# Review of minibinder variants against an ArsR family regulator

The target is an ArsR family transcriptional regulator from Bacillaceae, and the sequence used here may represent just one domain.

Target sequence: MLKKTTAKSLHPYNQLFKMLNDPNRLRILLYLKNEELCVCNLMSLLDMSQPAVSQQLKKLREASLINMRRQNQWKFYRLNDNFPYLDLLMKILNELPDISHEIDALTADGTRVVCTVMER

Starting minibinder, 65 residues: SEHEPALELLKGLLAAAQRRLRELQEAGDPRYEDEVQALINDVALLKVMVKVLKEMVAEERARAQ

Predicted starting complex, target first:
């Protein structure tokens, strides 16, 4: 018989699994592992429309996994340094295949430097 | 630590996903092909999470010595 642990104390671990168990959300977190990216970069990396990317970013922000900052006309996203399970999240992401080369490919063809105000 | 009960929770989820995956693979019914793929992905992610939690628990035990 398991020692009684309140459902509230285990709920965040189950919720983290559910958030990571979406291919697009997982890829977003992998791209943001070491970098801050704008929505335009994420659109290119995911090959998704701005509304579709924005919906995934909204879910990640609502779960406190990412933060947004505005700089001029641009929205930039990064992992939330204050996420209560950040150490666990980072260890999980570091066990998964590194896809940062896809970001490097954007830089090489010049598309990474183009971020517009598309979420106004 | 809170990681030990979480490890047991995720081990349970992993075992359940593996059992369902085996059932569907043995049945071989193409109607469930999307569920099979989803379970393969669930199992892969749960294995990573279980591995990470095992390592965190082991680290906590080593520091307590």
């Amino acid at each position: 018989m398991l020692k009684k642990t309140t459902a509230k104390s285990l709920h965040p671990y189950n919720q983290l699994f559910k958030m990571l168990n979406d291919p697009n959300r997982l890829r977003i977190l992998l791209y943001l592992k070491n970098e801050e990216l704008c929505v335009c970069n994420l659109m290119s990396l995911l090959d998704m429309s701005q509304p579709a990317v924005s919906q995934q970013l909204k879910k990640l922000r609502e779960a406190s996994l990412i933060n947004m900052r505005r700089q001029n006309q641009w929205k930039f996203y990064r992992l939330n340094d204050n996420f209560p399970y950040l150490d666990l999240l980072m260890k999980i992401l570091n066990e998964l295949p590194d896809i940062s080369h896809e970001i490097d490919a954007l830089t090489a063809d010049g598309t990474r430097v183009v971020c517009t105000v598309m979420e106004r | 630590s809170e990681h030990e009960p979480a490890l047991e929770l995720l081990k349970g989820l992993l075992a359940a996903a593996q059992r369902r995956l085996r059932e569907l693979q043995e049945a071989g019914d193409p109607r469930y092909e999307d569920e099979v793929q989803a379970l393969i992905n669930d199992v892969a992610l749960l294995k990573v999470m279980v591995k990470v939690l095992k390592e965190m628990v082991a680290e906590e035990r080593a520091r307590a010595q």

The site is mostly helical. One part includes target Leu10, Tyr13, Asn14, Phe17, Leu20 and Asn21, and the other includes target Leu88, Lys91, Ile92 and Glu95. Binder helix 1 lies near target Leu10 and Tyr13, while helix 2 runs from target Phe17 across to the second part.

All structures and binding effects here are computed, not measured, and may be mistaken. Each variant is made from and compared with the template, meaning the best design up to that point.

## 1. V52Y

Binder Val52, in helix 2, rests against target Lys91 and Ile92. With tyrosine in its place, predicted affinity decreases sharply, and valine stays. The variant cannot be placed reliably on the target, so its contacts are unknown. The ring is probably too large for a space that suits valine.

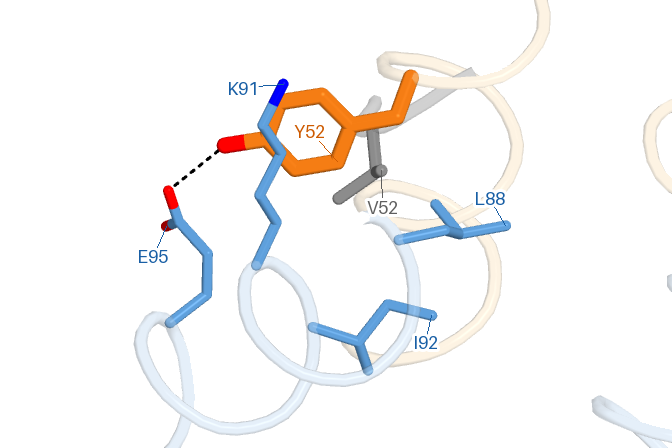
V52Y with target Leu88, Lys91, Ile92 and Glu95, showing the old side chain in gray, the new one in orange and target residues in blue. In every panel, a dashed line is a polar contact in that particular model; the text counts only contacts that most of the models share.

## 2. M49V

This substitution shortens binder Met49, which reaches from helix 2 to target Phe17 and Ile92. The variant is about level by the score, and the template is unchanged. Val49 keeps only the Ile92 contact, while binder Glu2 and Asp42 lose contact with target Tyr13 and Phe17, respectively. The contacts do not explain why these losses cost so little.

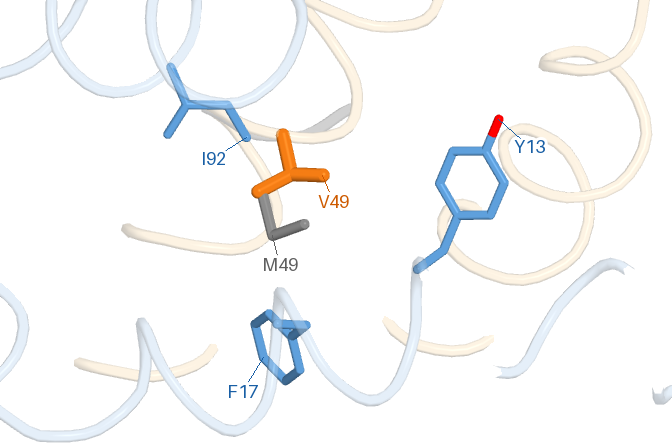
M49V with target Tyr13, Phe17 and Ile92.

## 3. L9R

Arginine replaces binder Leu9, a helix 1 residue lying against target Leu10. The result is inferior by the score and is set aside. Arg9 only grazes target Asn14, although other binder residues gain contacts with target Tyr13 and Leu88. Losing the nonpolar pairing of two leucines likely outweighs those gains.

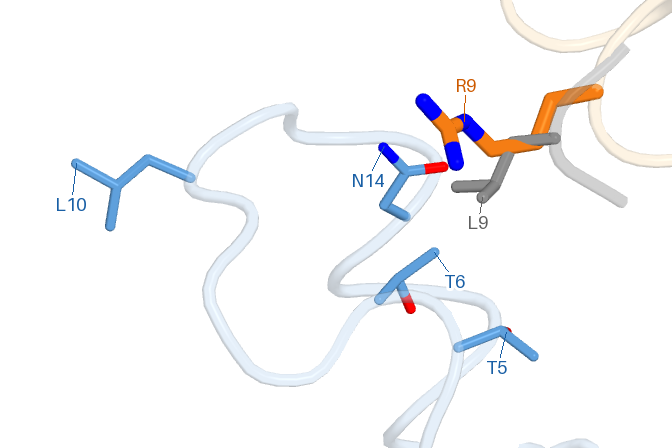
L9R with target Thr5, Thr6, Leu10 and Asn14.

## 4. L10I

The binder's own Leu10, in helix 1, has no lasting contact with the target. Changing it to isoleucine increases predicted affinity, and L10I enters the template. Ile10 brushes target Tyr13, too lightly to account clearly for the gain. Moving the side-chain branch nearer the backbone may subtly adjust how the helix sits.

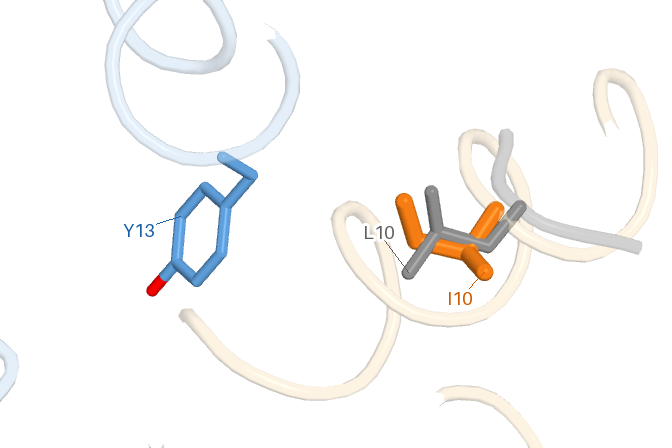
L10I with target Tyr13.

## 5. L13V

Binder Leu13, in helix 1, lightly touches target Asn14 and Phe17, and here becomes valine. Predicted affinity decreases, so leucine is kept. Val13 retains only a faint contact with Phe17. Binder Asp42 loses its contact with that ring, while binder Val48 gains one with target Leu96. Leucine's extra reach may help to enclose Phe17.

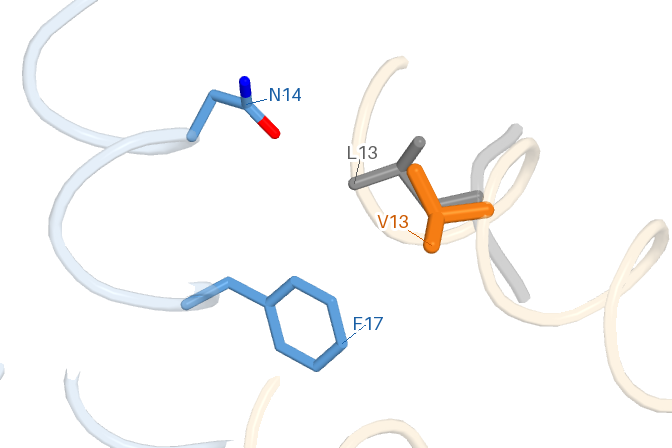
L13V with target Asn14 and Phe17.

## 6. E2W

Near the start of helix 1, tryptophan replaces binder Glu2, which in this template just reaches target Tyr13. The variant is inferior by the score and is dropped. Trp2 lies against target Ser9 and Tyr13, so added contact alone is not enough. Possibly a large aromatic group suits this edge of the site less well than glutamate, whose charge can also stabilize the start of a helix.

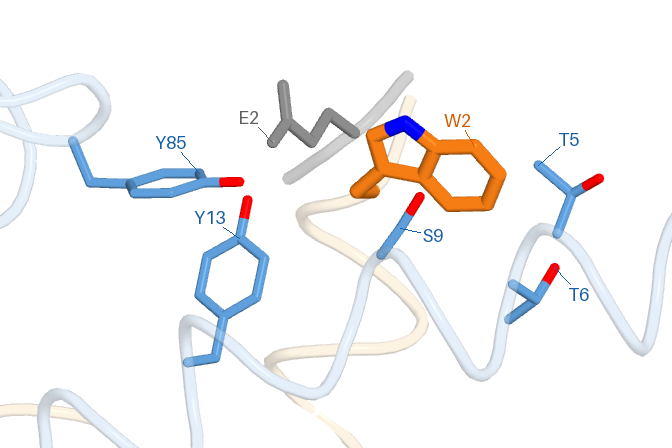
E2W with target Thr5, Thr6, Ser9, Tyr13 and Tyr85.

## 7. L45A

Binder Leu45, in helix 2, sits among target Phe17, Leu20 and Asn21. Trimming it to alanine greatly decreases predicted affinity, and the template stands. No dependable bound arrangement emerges. A lone methyl group presumably leaves this largely nonpolar patch unfilled.

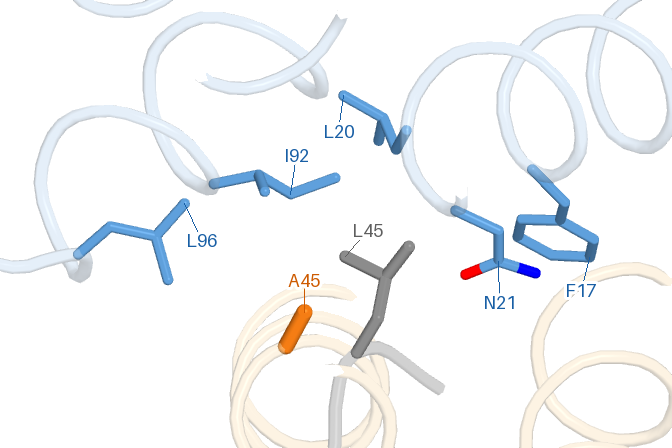
L45A with target Phe17, Leu20, Asn21, Ile92 and Leu96.

## 8. A6K

Lysine takes the place of binder Ala6, where helix 1 meets target Tyr13. By the score this variant is far inferior, and alanine remains. Its position on the target is too uncertain to assign contacts. Alanine likely lets the helix approach the ring closely, leaving little room for a long, charged side chain.

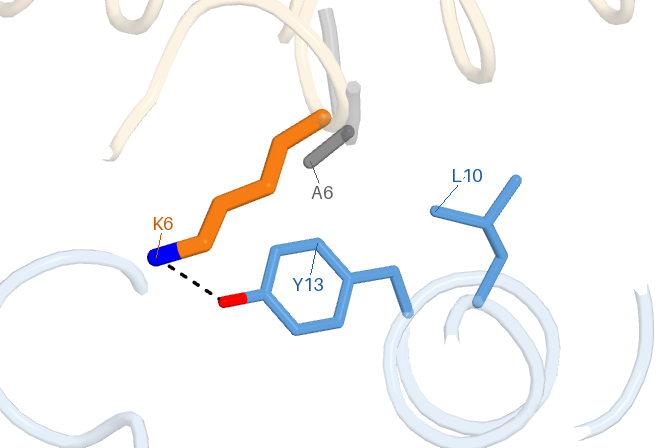
A6K with target Leu10 and Tyr13.

## 9. L45T

Binder Leu45, in contact with target Phe17, Leu20 and Asn21, now becomes threonine. Predicted affinity decreases steeply, and the substitution is not kept. Thr45 still meets Phe17 and Leu20 but no longer reaches Asn21. Together with the alanine variant, this suggests that the position needs leucine's length and nonpolar bulk.

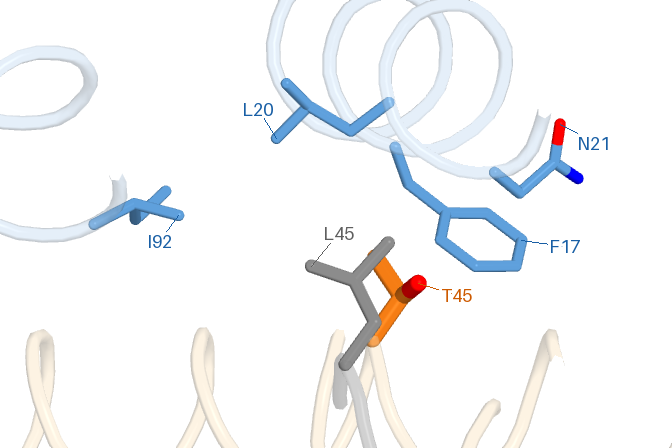
L45T with target Phe17, Leu20, Asn21 and Ile92.

## 10. K51R

In helix 2, binder Lys51 lies along target Glu95 and forms a salt bridge with it. The arginine variant is inferior by the score, so lysine stays. Arg51 keeps the salt bridge but loses the packing, and a salt bridge gained between binder Glu59 and target Lys91 does not compensate. Since both side chains are positive, shape appears to matter here.

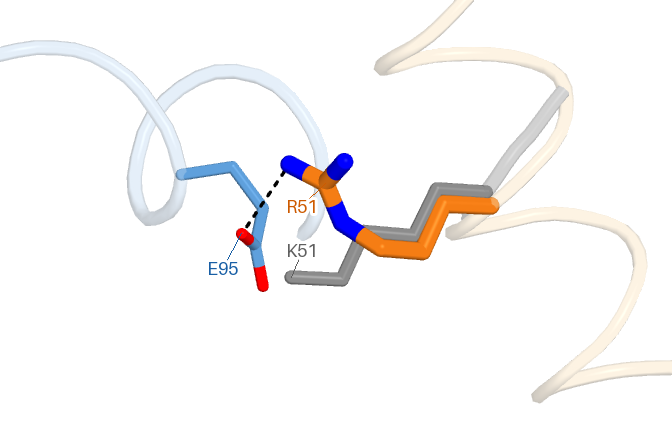
K51R with target Glu95.

## 11. V48W

Tryptophan replaces binder Val48, which nestles against target Ile92 and Glu95 from helix 2. There is a large decrease in predicted affinity, and valine is retained. The modelled complex is unreliable. As at binder position 52, a bulky ring probably prevents the helices from fitting closely.

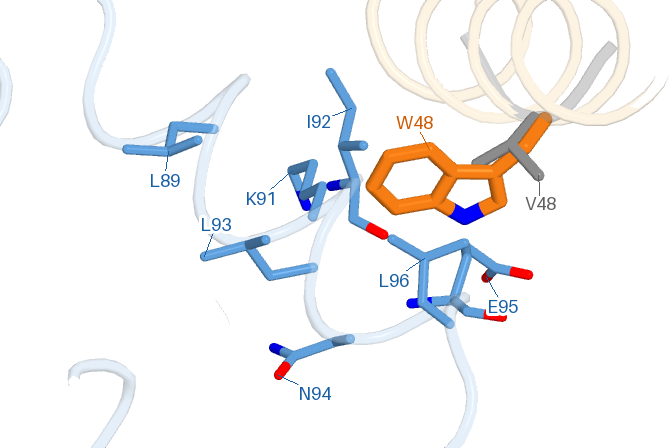
V48W laid onto the earlier design's pose, with target Leu89, Lys91, Ile92, Leu93, Asn94, Glu95 and Leu96.

## 12. E8D

Binder Glu8, in helix 1, makes no consistent target contact and is shortened to aspartate. Predicted affinity is essentially unchanged, and the template keeps glutamate. Asp8 also has no regular partner, which fits a substitution that preserves charge outside the interface.

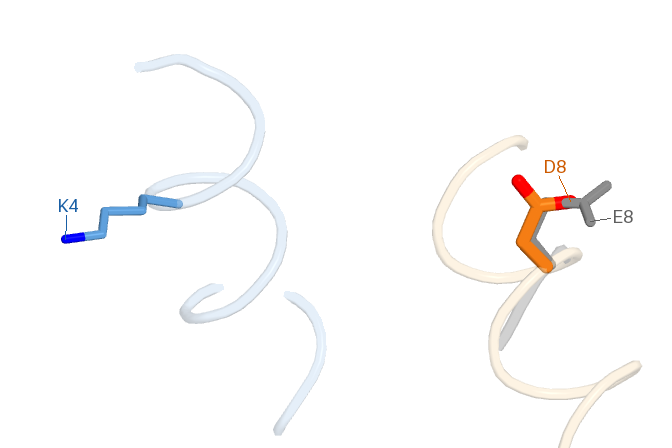
E8D with target Lys4.

## 13. P5Q

Glutamine replaces binder Pro5, a helix 1 residue in marginal contact with target Leu10. The variant is far superior by the score, and P5Q joins L10I in the template. Gln5 settles against target Leu10, although binder Asp42 loses its hydrogen bond to target Asn21. The gain may reflect both the longer side chain and the removal of proline's constraint on the backbone.

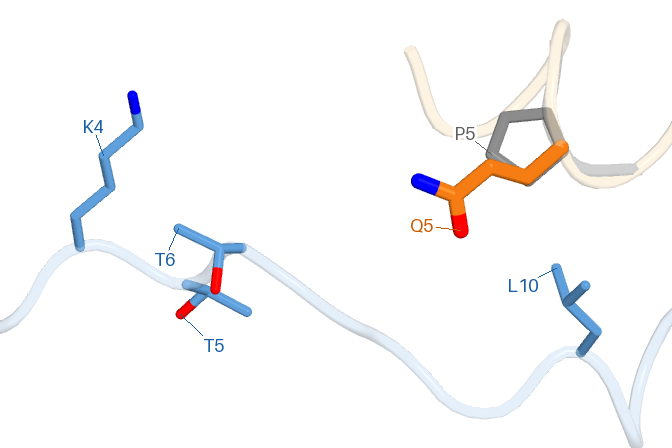
P5Q with target Lys4, Thr5, Thr6 and Leu10.

## 14. K51N

Binder Lys51, with its packing and salt bridge to target Glu95, is changed to asparagine. Predicted affinity decreases markedly, leaving the template as it is. The short, neutral Asn51 holds no stable target contact. The series suggests that both charge and fit count: arginine gives up the packing at some cost, and asparagine also gives up the salt bridge at a greater one.

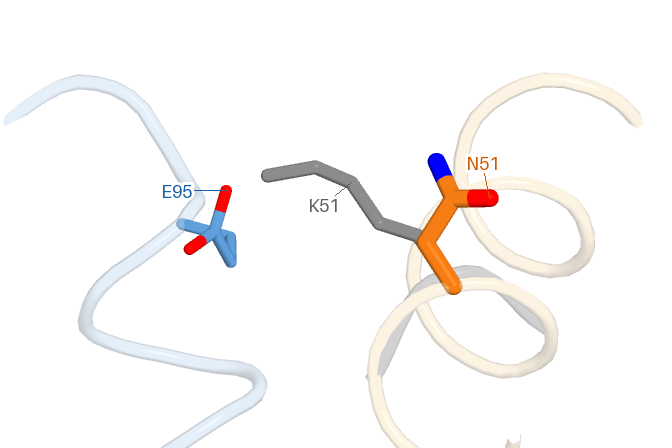
K51N with target Glu95.

## 15. D42L

In this template, binder Asp42 of helix 2 leans against target Phe17. Substituting leucine gives a variant that is far inferior by the score and is not carried forward. Leu42 also contacts Phe17, while binder Val52 loses contact with target Leu88. These changes hardly explain so large a drop, though a bulky nonpolar group may be poorly suited to the neighborhood of target Asn21.

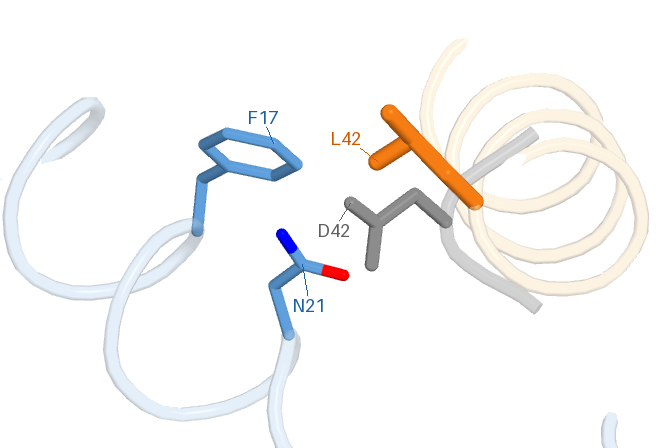
D42L with target Phe17 and Asn21.

## 16. L46Y

Binder Leu46, another helix 2 neighbor of target Phe17, becomes tyrosine. Predicted affinity decreases, and leucine stays. Tyr46 trades Phe17 for contact and a hydrogen bond with target Asn21. Binder Asp42 and Leu45 also lose Phe17, and Leu45 loses Asn21. In helix 1, binder Leu9 gains target Asn14 and Phe17, and binder Ile10 gains Phe17. The new interactions apparently do not repay the disturbance around Leu45.

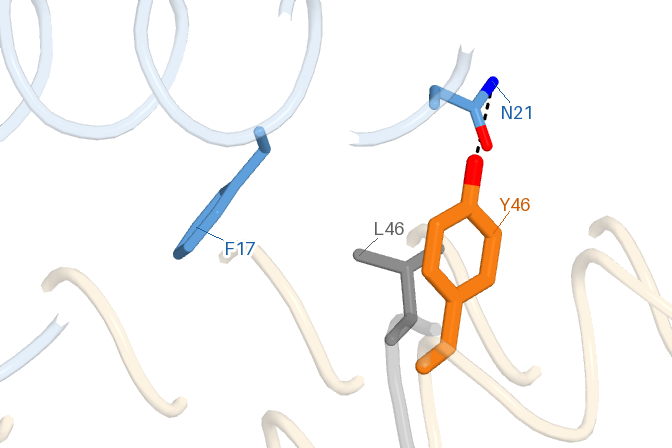
L46Y with target Phe17 and Asn21.

## 17. D42S

Serine replaces binder Asp42, which touches target Phe17. This variant is superior by the score and becomes the template. Ser42 hydrogen-bonds to target Asn21, and binder Leu13 closes against Phe17, while binder Val52 loses target Leu88. That loss also occurs with D42L, so it is unlikely to decide either outcome. A small polar group able to pair with Asn21 seems to fit better than aspartate or leucine.

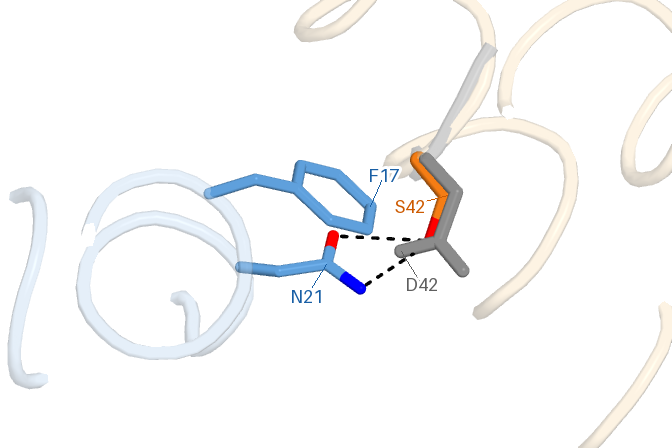
D42S with target Phe17 and Asn21.

## The final design

The best design overall carries P5Q, L10I and D42S. It is far superior to the start by the score, and its interface is predicted with confidence. In this complex, binder Gln5 also touches and hydrogen-bonds to target Thr6, in a loop.

Final sequence: SEHEQALELIKGLLAAAQRRLRELQEAGDPRYEDEVQALINSVALLKVMVKVLKEMVAEERARAQ

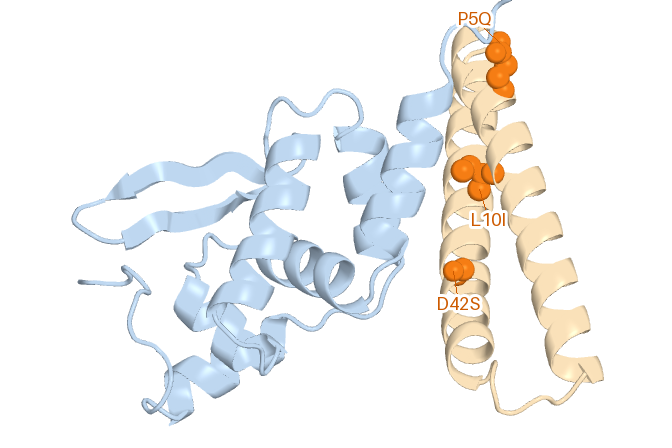
The whole final complex, with the target in pale blue, the binder in pale orange and side chains that differ from the start as orange spheres.

## What this target wants from a binder

The predictions favor a closely fitted nonpolar face on binder helix 2, with Leu45 and Leu46 at target Phe17 and compact Val48 and Val52 at target Ile92. Binder position 49 accepts methionine or valine. Polar interactions flank this face: serine is preferred at 42 for target Asn21, and lysine at 51 for target Glu95. Binder Leu53 and Met56 cover target Leu88, and binder Glu55 sits near the like charge of target Glu95, but these positions are untested.

On binder helix 1, the predictions favor Gln5 and Leu9 against target Leu10, a small Ala6 against target Tyr13, and Leu13 reaching target Phe17. Isoleucine is preferred to leucine at binder position 10, and either acidic residue serves at 8.

The binder substitutions they disfavor are large rings at 2, 46 and especially 48 and 52, long positive side chains at 6 and 9, shorter side chains at 13 and especially 45, leucine at 42, and arginine or asparagine at 51.